Binder mutations against a probable zinc-binding domain-containing protein from Aeoliella

The target is a probable zinc-binding domain-containing protein from Aeoliella, with this sequence: MGKKRKKPNYMRGNPYISRKKEREALSSYWRYSYLKTDVTDILEADISKQNRSWGARGYYIATLHVCRQCGKDFRFTAQEQKLWFEEYGFFIDAYPGCCLECRREKRKQKAIKHRYDAYQTEEDGKLSIDQCKELADLIMELFGPDLDEKKRNRYNHMMNRISREERE

The starting design is a minibinder with this sequence: SKFEEVIKFLEKLLKEHPGMSREEKLKYLRKAKKKTKNKILKQLIRHMIRDVRGPGLSIKTLKKMLKSFKKEAAERQQ

Modelled complex:
């Protein structure tokens, strides 16, 4: 049986926190006045875990942002803030510039670029056929479909090696 | 102390720069951020720059900052 949810008085913005604590959270938020808030999403914080020079945050209030990459509106939820500031060790004043979707895509592209860069010090002739397949895929993912001459030449070299091996 | 430098900065800003334009405030704050080695002041200036770029850095907000730093400085020295 799940825990019963306390019914809000006057349909207040956050049913999980007392009215007194909600007022305390909002009144203490003055140093983040440049951020738009979602007052329906407030969590109490564990200030002992925070990475900060000054200004412990007693509460996390969800904030509203515009993604620098895609232009979509997104929320930096109170729960994500709790993870950032209590688990991941981000500095207490950090907030994301991009939505979660764009951040995930950036991490994916960064991982792909890192894997591609590992091939920059290897001679093409020393690559296994599996490595040739991976490198061809990485070149197309990072730079395709309209490759410049250098990228196209290397891609074609990889594909030619793959084709020769598959004929045998 | 590091709080004393912050308090002096806020007091000077409250006194000497009323009516500064948005761009004058940004120039002053960026110069001050670059000059100081005080991490607490750098953090506070970062908030101020964000306020100026957003809703504006009001006298009311500056007074709240000053009060907060004076209170925390007194508590830490106890």
């Amino acid at each position: 049986m799940g825990k019963k949810r306390k019914k809000p008085n006057y349909m207040r913005g956050n049913p999980y926190i007392s009215r007194k604590k909600e007022r305390e959270a909002l009144s203490s938020y003055w140093r983040y006045s440049y951020l738009k808030t979602d007052v329906t999403d407030i969590l109490e914080a564990d200030i002992s875990k925070q990475n900060r020079s000054w200004g412990a945050r007693g509460y996390y209030i969800a904030t509203l942002h515009v993604c620098r990459q895609c232009g979509k509106d997104f929320r930096f939820t109170a729960q994500e803030q709790k993870l950032w500031f209590e688990e991941y060790g981000f500095f207490i004043d950090a907030y994301p510039g991009c939505c979660l979707e764009c951040r995930r895509e950036k991490r994916k592209q960064k991982a792909i670029k890192h894997r591609y860069d590992a091939y920059q010090t290897e001679e093409d002739g020393k690559l296994s056929i599996d490595q040739c397949k991976e490198l061809a895929d990485l070149i197309m993912e990072l730079f395709g479909p309209d490759l410049d001459e250098k990228k196209r030449n290397r891609y074609n070299h990889m594909m030619n090696r793959i084709s020769r091996e598959e004929r045998e | 102390s590091k709080f004393e430098e912050v308090i002096k900065f806020l007091e000077k800003l409250l006194k000497e720069h009323p009516g500064m334009s948005r761009e004058e405030k940004l120039k002053y704050l960026r110069k001050a951020k670059k000059k100081t080695k005080n991490k607490i002041l750098k953090q506070l200036i970062r908030h101020m720059i964000r306020d100026v770029r957003g809703p504006g850095l009001s006298i009311k907000t500056l007074k709240k900052m000053l009060k907060s730093f004076k209170k925390e400085a007194a508590e830490r020295q106890q």

All structures and effects on binding described here are inferred by computation, and none has been observed in an experiment.

The first trial makes the mutation R50→K in the binder's third helix. The arginine lies against the target's Y34 and Y95, and hydrogen bonds to Y34 and to the backbone of the target's D93. The change is predicted to be tolerated, ranking about level with the starting design, which remains the parent sequence. Lysine keeps only the packing against Y34. This suggests that a long, positively charged side chain supplies much of what the position needs, even without arginine's hydrogen bonds.

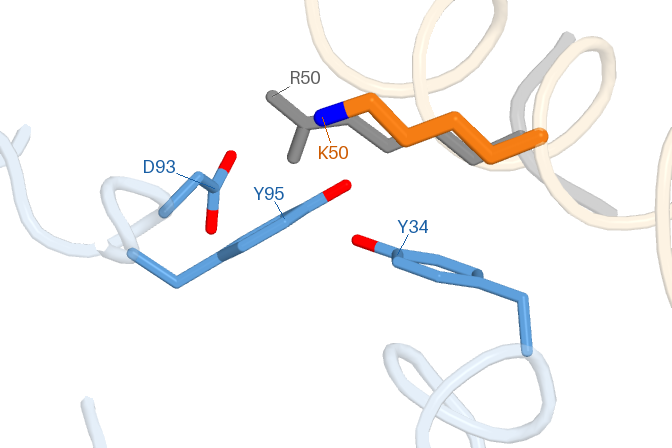
R50→K is shown with target residues Y34, D93 and Y95, with the old side chain in gray, the new one in orange and the target's residues in blue. Throughout, dashed lines are the polar contacts of just the one model drawn; the discussion ignores those that don't recur across predictions.

The next trial, H47→F, lies about a turn earlier on the same helix. This histidine nestles among the target's R31, Y32, Y34 and D93, forming hydrogen bonds with Y34, D93 and the backbone of R31. The variant ranks lower and is set aside. It cannot be placed reliably on the target, so its contacts are unknown. Phenylalanine offers a flat ring but lacks the nitrogens that donate and accept hydrogen bonds, and a ring alone is probably not enough in such polar surroundings.

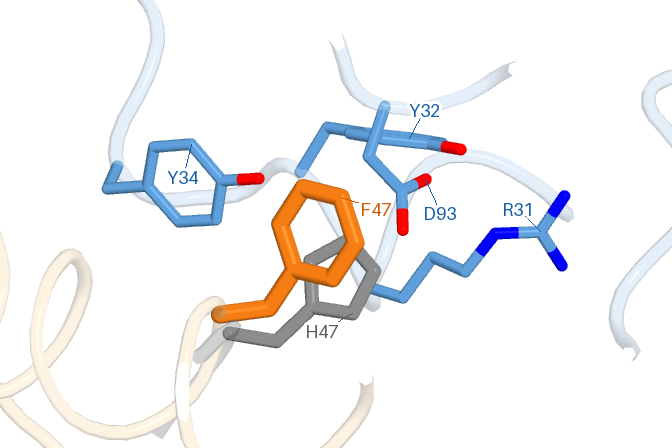
H47→F is overlaid on the parent's pose, among target residues R31, Y32, Y34 and D93.

The mutation I40→L alters a residue near the start of the third helix that rests on the target's S53 and W54. It is predicted to diminish binding, and isoleucine stays. No dependable pose emerges for the variant. Since the two side chains match in size and are similarly hydrophobic, the likely difference is shape: isoleucine branches next to the backbone, which may suit this surface better than leucine's more distant fork.

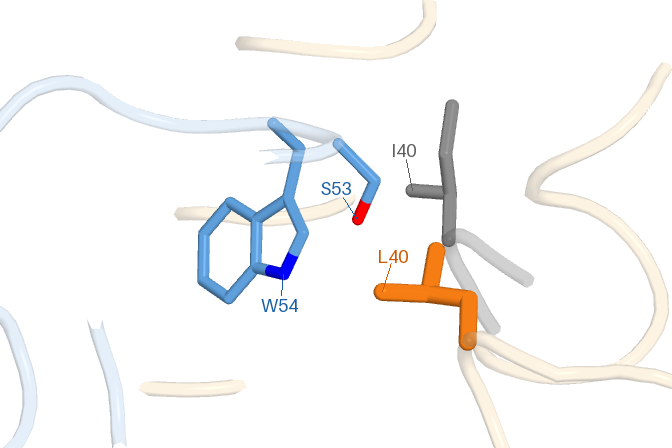
I40→L is shown beside target residues S53 and W54.

With R50→N, the trials return to the binder arginine that reaches the target's Y34, Y95 and D93. The modelled interaction gets weaker, so the parent sequence is unchanged. The variant's position on the target is uncertain. Asparagine can form hydrogen bonds, but it is short and neutral. Taken with the tolerated lysine, this points to reach, positive charge or both as the requirement here.

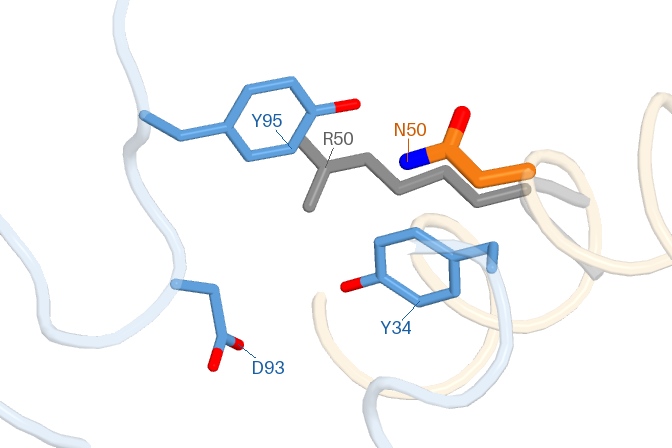
R50→N is overlaid on the parent's pose, near target residues Y34, D93 and Y95.

The following trial is D51→N, at a third-helix aspartate that hydrogen bonds to the target's S33. This mutation is predicted to be advantageous and becomes part of the parent sequence. Asparagine keeps the bond to S33, and elsewhere the binder's L44 comes into contact with the target's W54. The amide has nearly the same shape as the carboxylate but carries no charge. It plausibly costs less to withdraw from water, and it may sit more comfortably on a patch of the target that includes the acidic D93.

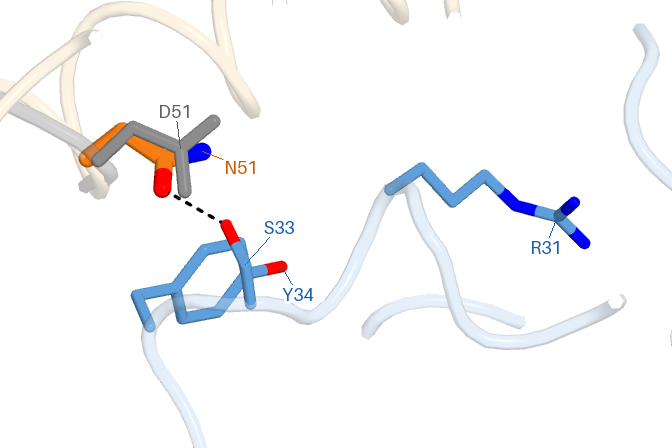
D51→N is shown with target residues R31, S33 and Y34.

In the binder's fourth helix, T61→M replaces a threonine that only grazes the target's W30. The mutation is predicted to boost binding and is carried forward alongside N51. Methionine makes light contact with both W30 and S33 of the target. So small a change in contacts does not fully explain the gain. A flexible, nonpolar side chain may give the tryptophan better cover, and methionine is also generally more at home in a helix than threonine.

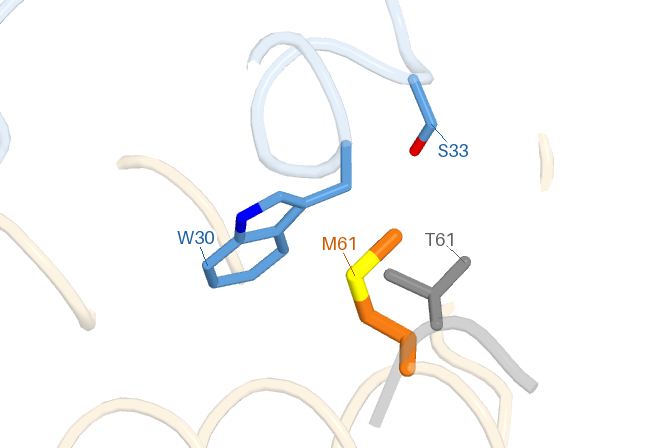
T61→M is shown next to target residues W30 and S33.

A turn further along that helix, K64→M changes a lysine that lies against the target's W30 in the current parent sequence. This variant ranks lower and is dropped. Methionine still packs on W30, so the contacts alone do not account for the result. One possibility is that lysine's positive charge matters, either through attraction to the face of the aromatic ring or by keeping the edge of the interface well hydrated.

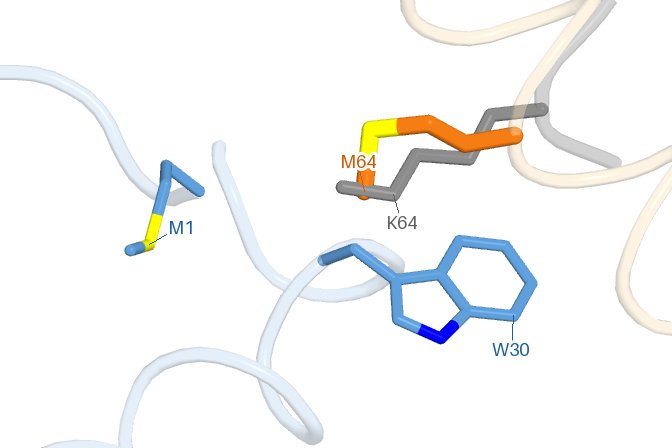
K64→M is shown with target residues M1 and W30.

Next comes M61→D, at the binder methionine that brushes the target's W30 and S33. The modelled interaction gets much weaker, and M61 is retained. Aspartate makes no consistent contact with the target, and the disturbance spreads. The binder's S68 leaves the target's W30, the backbone of binder I40 loses a hydrogen bond to target W54, and binder R50 loses its bond to the backbone of target D93. The binder's R76 also comes close to the target's R52, which has the same charge. A short, charged side chain probably makes a poor neighbor for the tryptophan, and the order of methionine, threonine and aspartate fits a preference for nonpolar character.

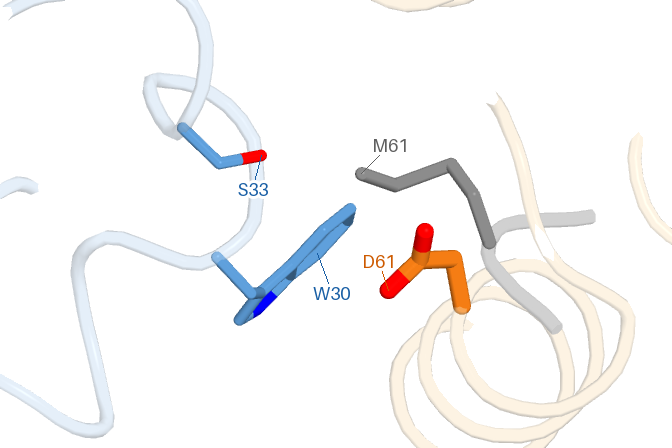
M61→D is shown near target residues W30 and S33.

The trial of R46→H concerns a third-helix arginine that has only a glancing contact with the target's F91. It is predicted to be damaging and is not adopted. Histidine finds no lasting partner on the target. The binder's R50 trades its hydrogen bonds with target Y34 and the D93 backbone for one with Y95, and the I40 backbone loses its bond to target W54. A new bond from binder R76 to the backbone of target S53 evidently does not compensate. The arginine's length or charge may help to position its neighbors, although it touches little itself.

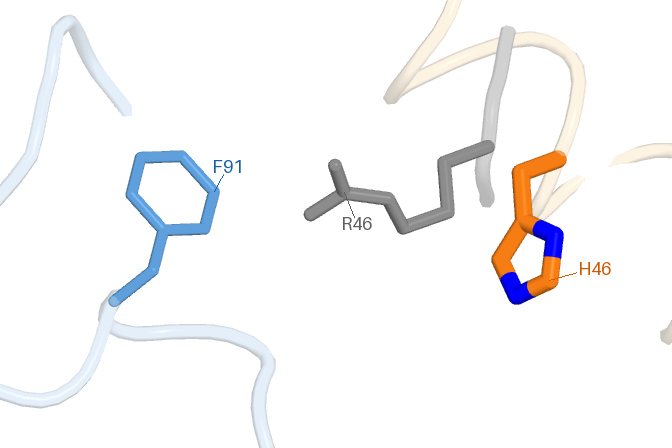
R46→H is shown beside target residue F91.

The mutation H47→G removes the binder side chain that sits among the target's R31, Y32, Y34 and D93. It is predicted to diminish binding sharply, and the histidine stays. The variant yields no trustworthy pose. Glycine can replace neither the packing nor the side-chain hydrogen bonds, and its flexibility may also loosen the helix that presents the binder's Q43, R50 and N51.

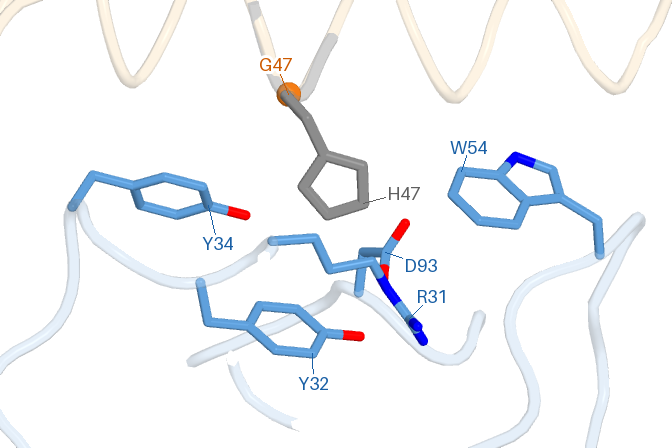
H47→G is overlaid on the parent's pose, with target residues R31, Y32, Y34, W54 and D93.

In the K64→D trial, aspartate takes the place of the binder lysine resting on the target's W30. The variant ranks far lower and is discarded. There is no reliable structure from which to read its contacts. Aspartate reverses the charge and removes most of the hydrocarbon chain that can lie along the ring, which could explain why it fares so much worse than the parent.

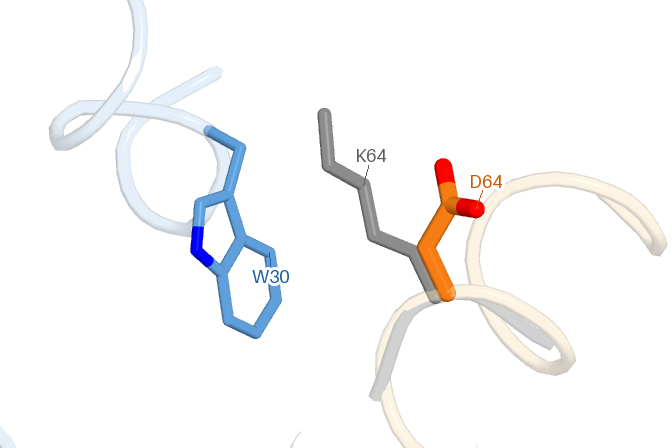
K64→D is overlaid on the parent's pose, next to target residue W30.

The next mutation is H47→D, again at the histidine that hydrogen bonds to the target's Y34, D93 and R31 backbone. It is predicted to be severely damaging, leaving the parent sequence as it was. The new aspartate sits close to the target's D93, where the like charges should repel. The binder's Q43 loses its hold on D93, and its I40 backbone loses the bond to target W54. Binder R46 and R50 form salt bridges with D93, and binder E72 bonds to the backbone of target G55, but these do not make up the loss. Across phenylalanine, glycine and aspartate, the site appears to need histidine's combination of a ring and hydrogen-bonding groups.

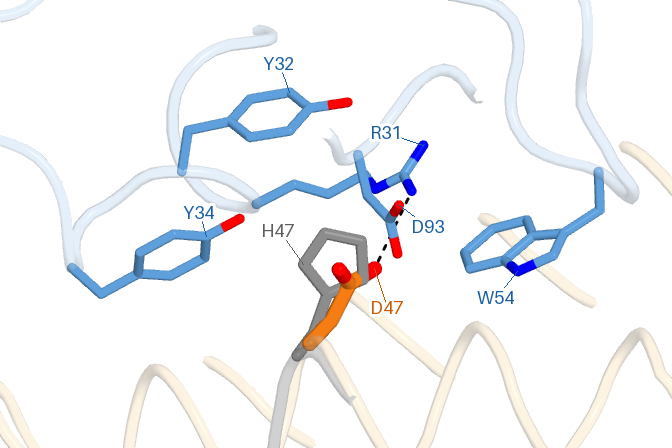
H47→D is shown among target residues R31, Y32, Y34, W54 and D93.

Another trial, K64→V, substitutes the fourth-helix lysine that contacts the target's W30. The modelled interaction becomes far weaker, so lysine is kept. The binder's placement is again uncertain. Valine is nonpolar, but it is short and branched. Both short replacements bring large losses while methionine brings a smaller one, suggesting that length matters here and that positive charge adds something further.

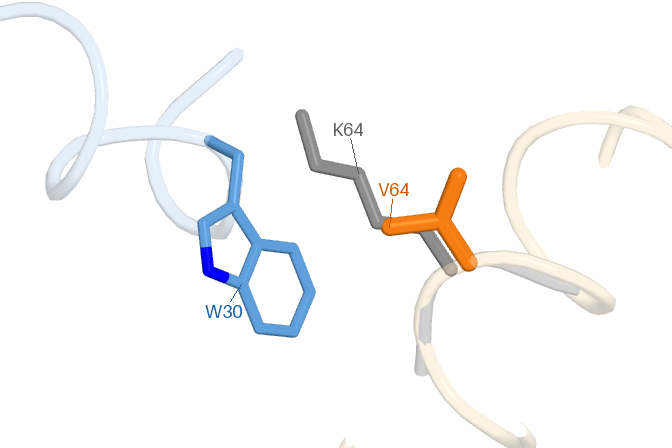
K64→V is overlaid on the parent's pose, beside target residue W30.

One more turn along the fourth helix, S68→V changes a serine that also touches the target's W30. It is predicted to boost binding and joins N51 and M61 in the parent sequence. Valine keeps the contact with W30, and the binder's E72 gains a hydrogen bond to the target's W54. In exchange, the I40 backbone and Q43 of the binder each give up a hydrogen bond to W54, and Q43 no longer packs against target D93. Replacing a hydroxyl with a compact nonpolar group probably improves the fit against the tryptophan. Serine already reaches the ring from here, so valine's shortness need not be the handicap it seems to be at position 64.

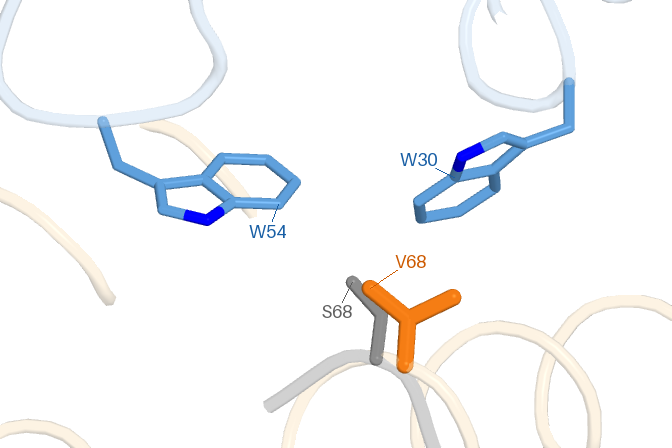
S68→V is shown with target residues W30 and W54.

The mutation P55→N falls in the binder loop after the third helix, where proline leans on the target's Y34. It ranks lower and is not carried forward. Asparagine shifts to the target's S33, packing against it and forming hydrogen bonds through both side chain and backbone. The binder's N51 gains a bond to the backbone of target R31. Around the target's W54, binder L44 and H47 move into contact, while I40 and Q43 lose their packing and Q43 loses its bond to the W54 backbone. Proline's rigidity and its contact with Y34 probably maintain an arrangement worth more than the added hydrogen bonds.

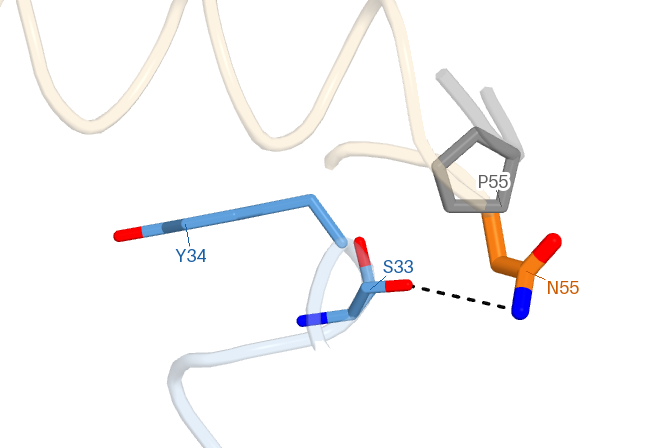
P55→N is shown next to target residues S33 and Y34.

The best design overall combines D51→N, T61→M and S68→V. It ranks far higher than the starting design, and its interface is predicted with confidence. Its sequence is: SKFEEVIKFLEKLLKEHPGMSREEKLKYLRKAKKKTKNKILKQLIRHMIRNVRGPGLSIKMLKKMLKVFKKEAAERQQ

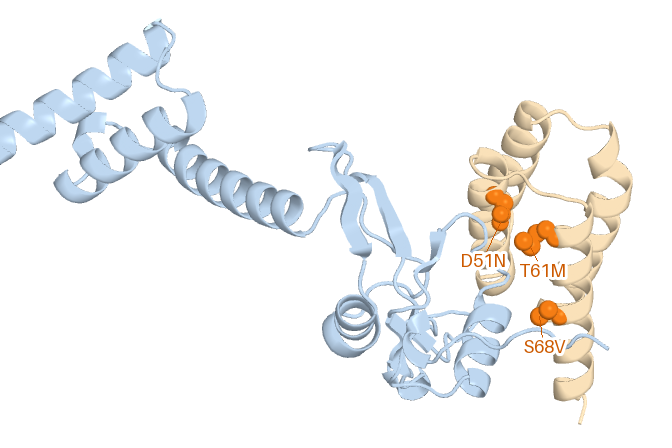
The whole final complex is shown with the target in pale blue, the binder in pale orange and the side chains that differ from the start as orange spheres.

The predictions favor a binder that meets this target's loops with a polar center flanked by cover for the exposed tryptophans. At the center, binder position 47 is best left as histidine, linking the target's R31, Y32, Y34 and D93. Position 50 favors arginine or lysine against target Y34, and position 51 favors a neutral amide for target S33. Arginine at 46 and proline at 55 are worth keeping despite their modest contacts.

The target's W30 is best served by methionine at binder position 61, the long, charged lysine at 64 and valine at 68, together with M65. The target's W54 favors isoleucine at 40 and is also held by the binder's F3, Q43, F69 and E72, with Q43 additionally reaching target F91 and D93. These last residues and M65 are not mutated in any trial, so their roles rest on the modelled structure alone.

The predictions argue against acidic side chains at binder positions 47, 51, 61 and 64, against short side chains at 50 and 64, and against losing the hydrogen-bonding ring at 47. They also discourage adding hydrogen bonds in the loop at the expense of the existing fit around the target's Y34 and W54.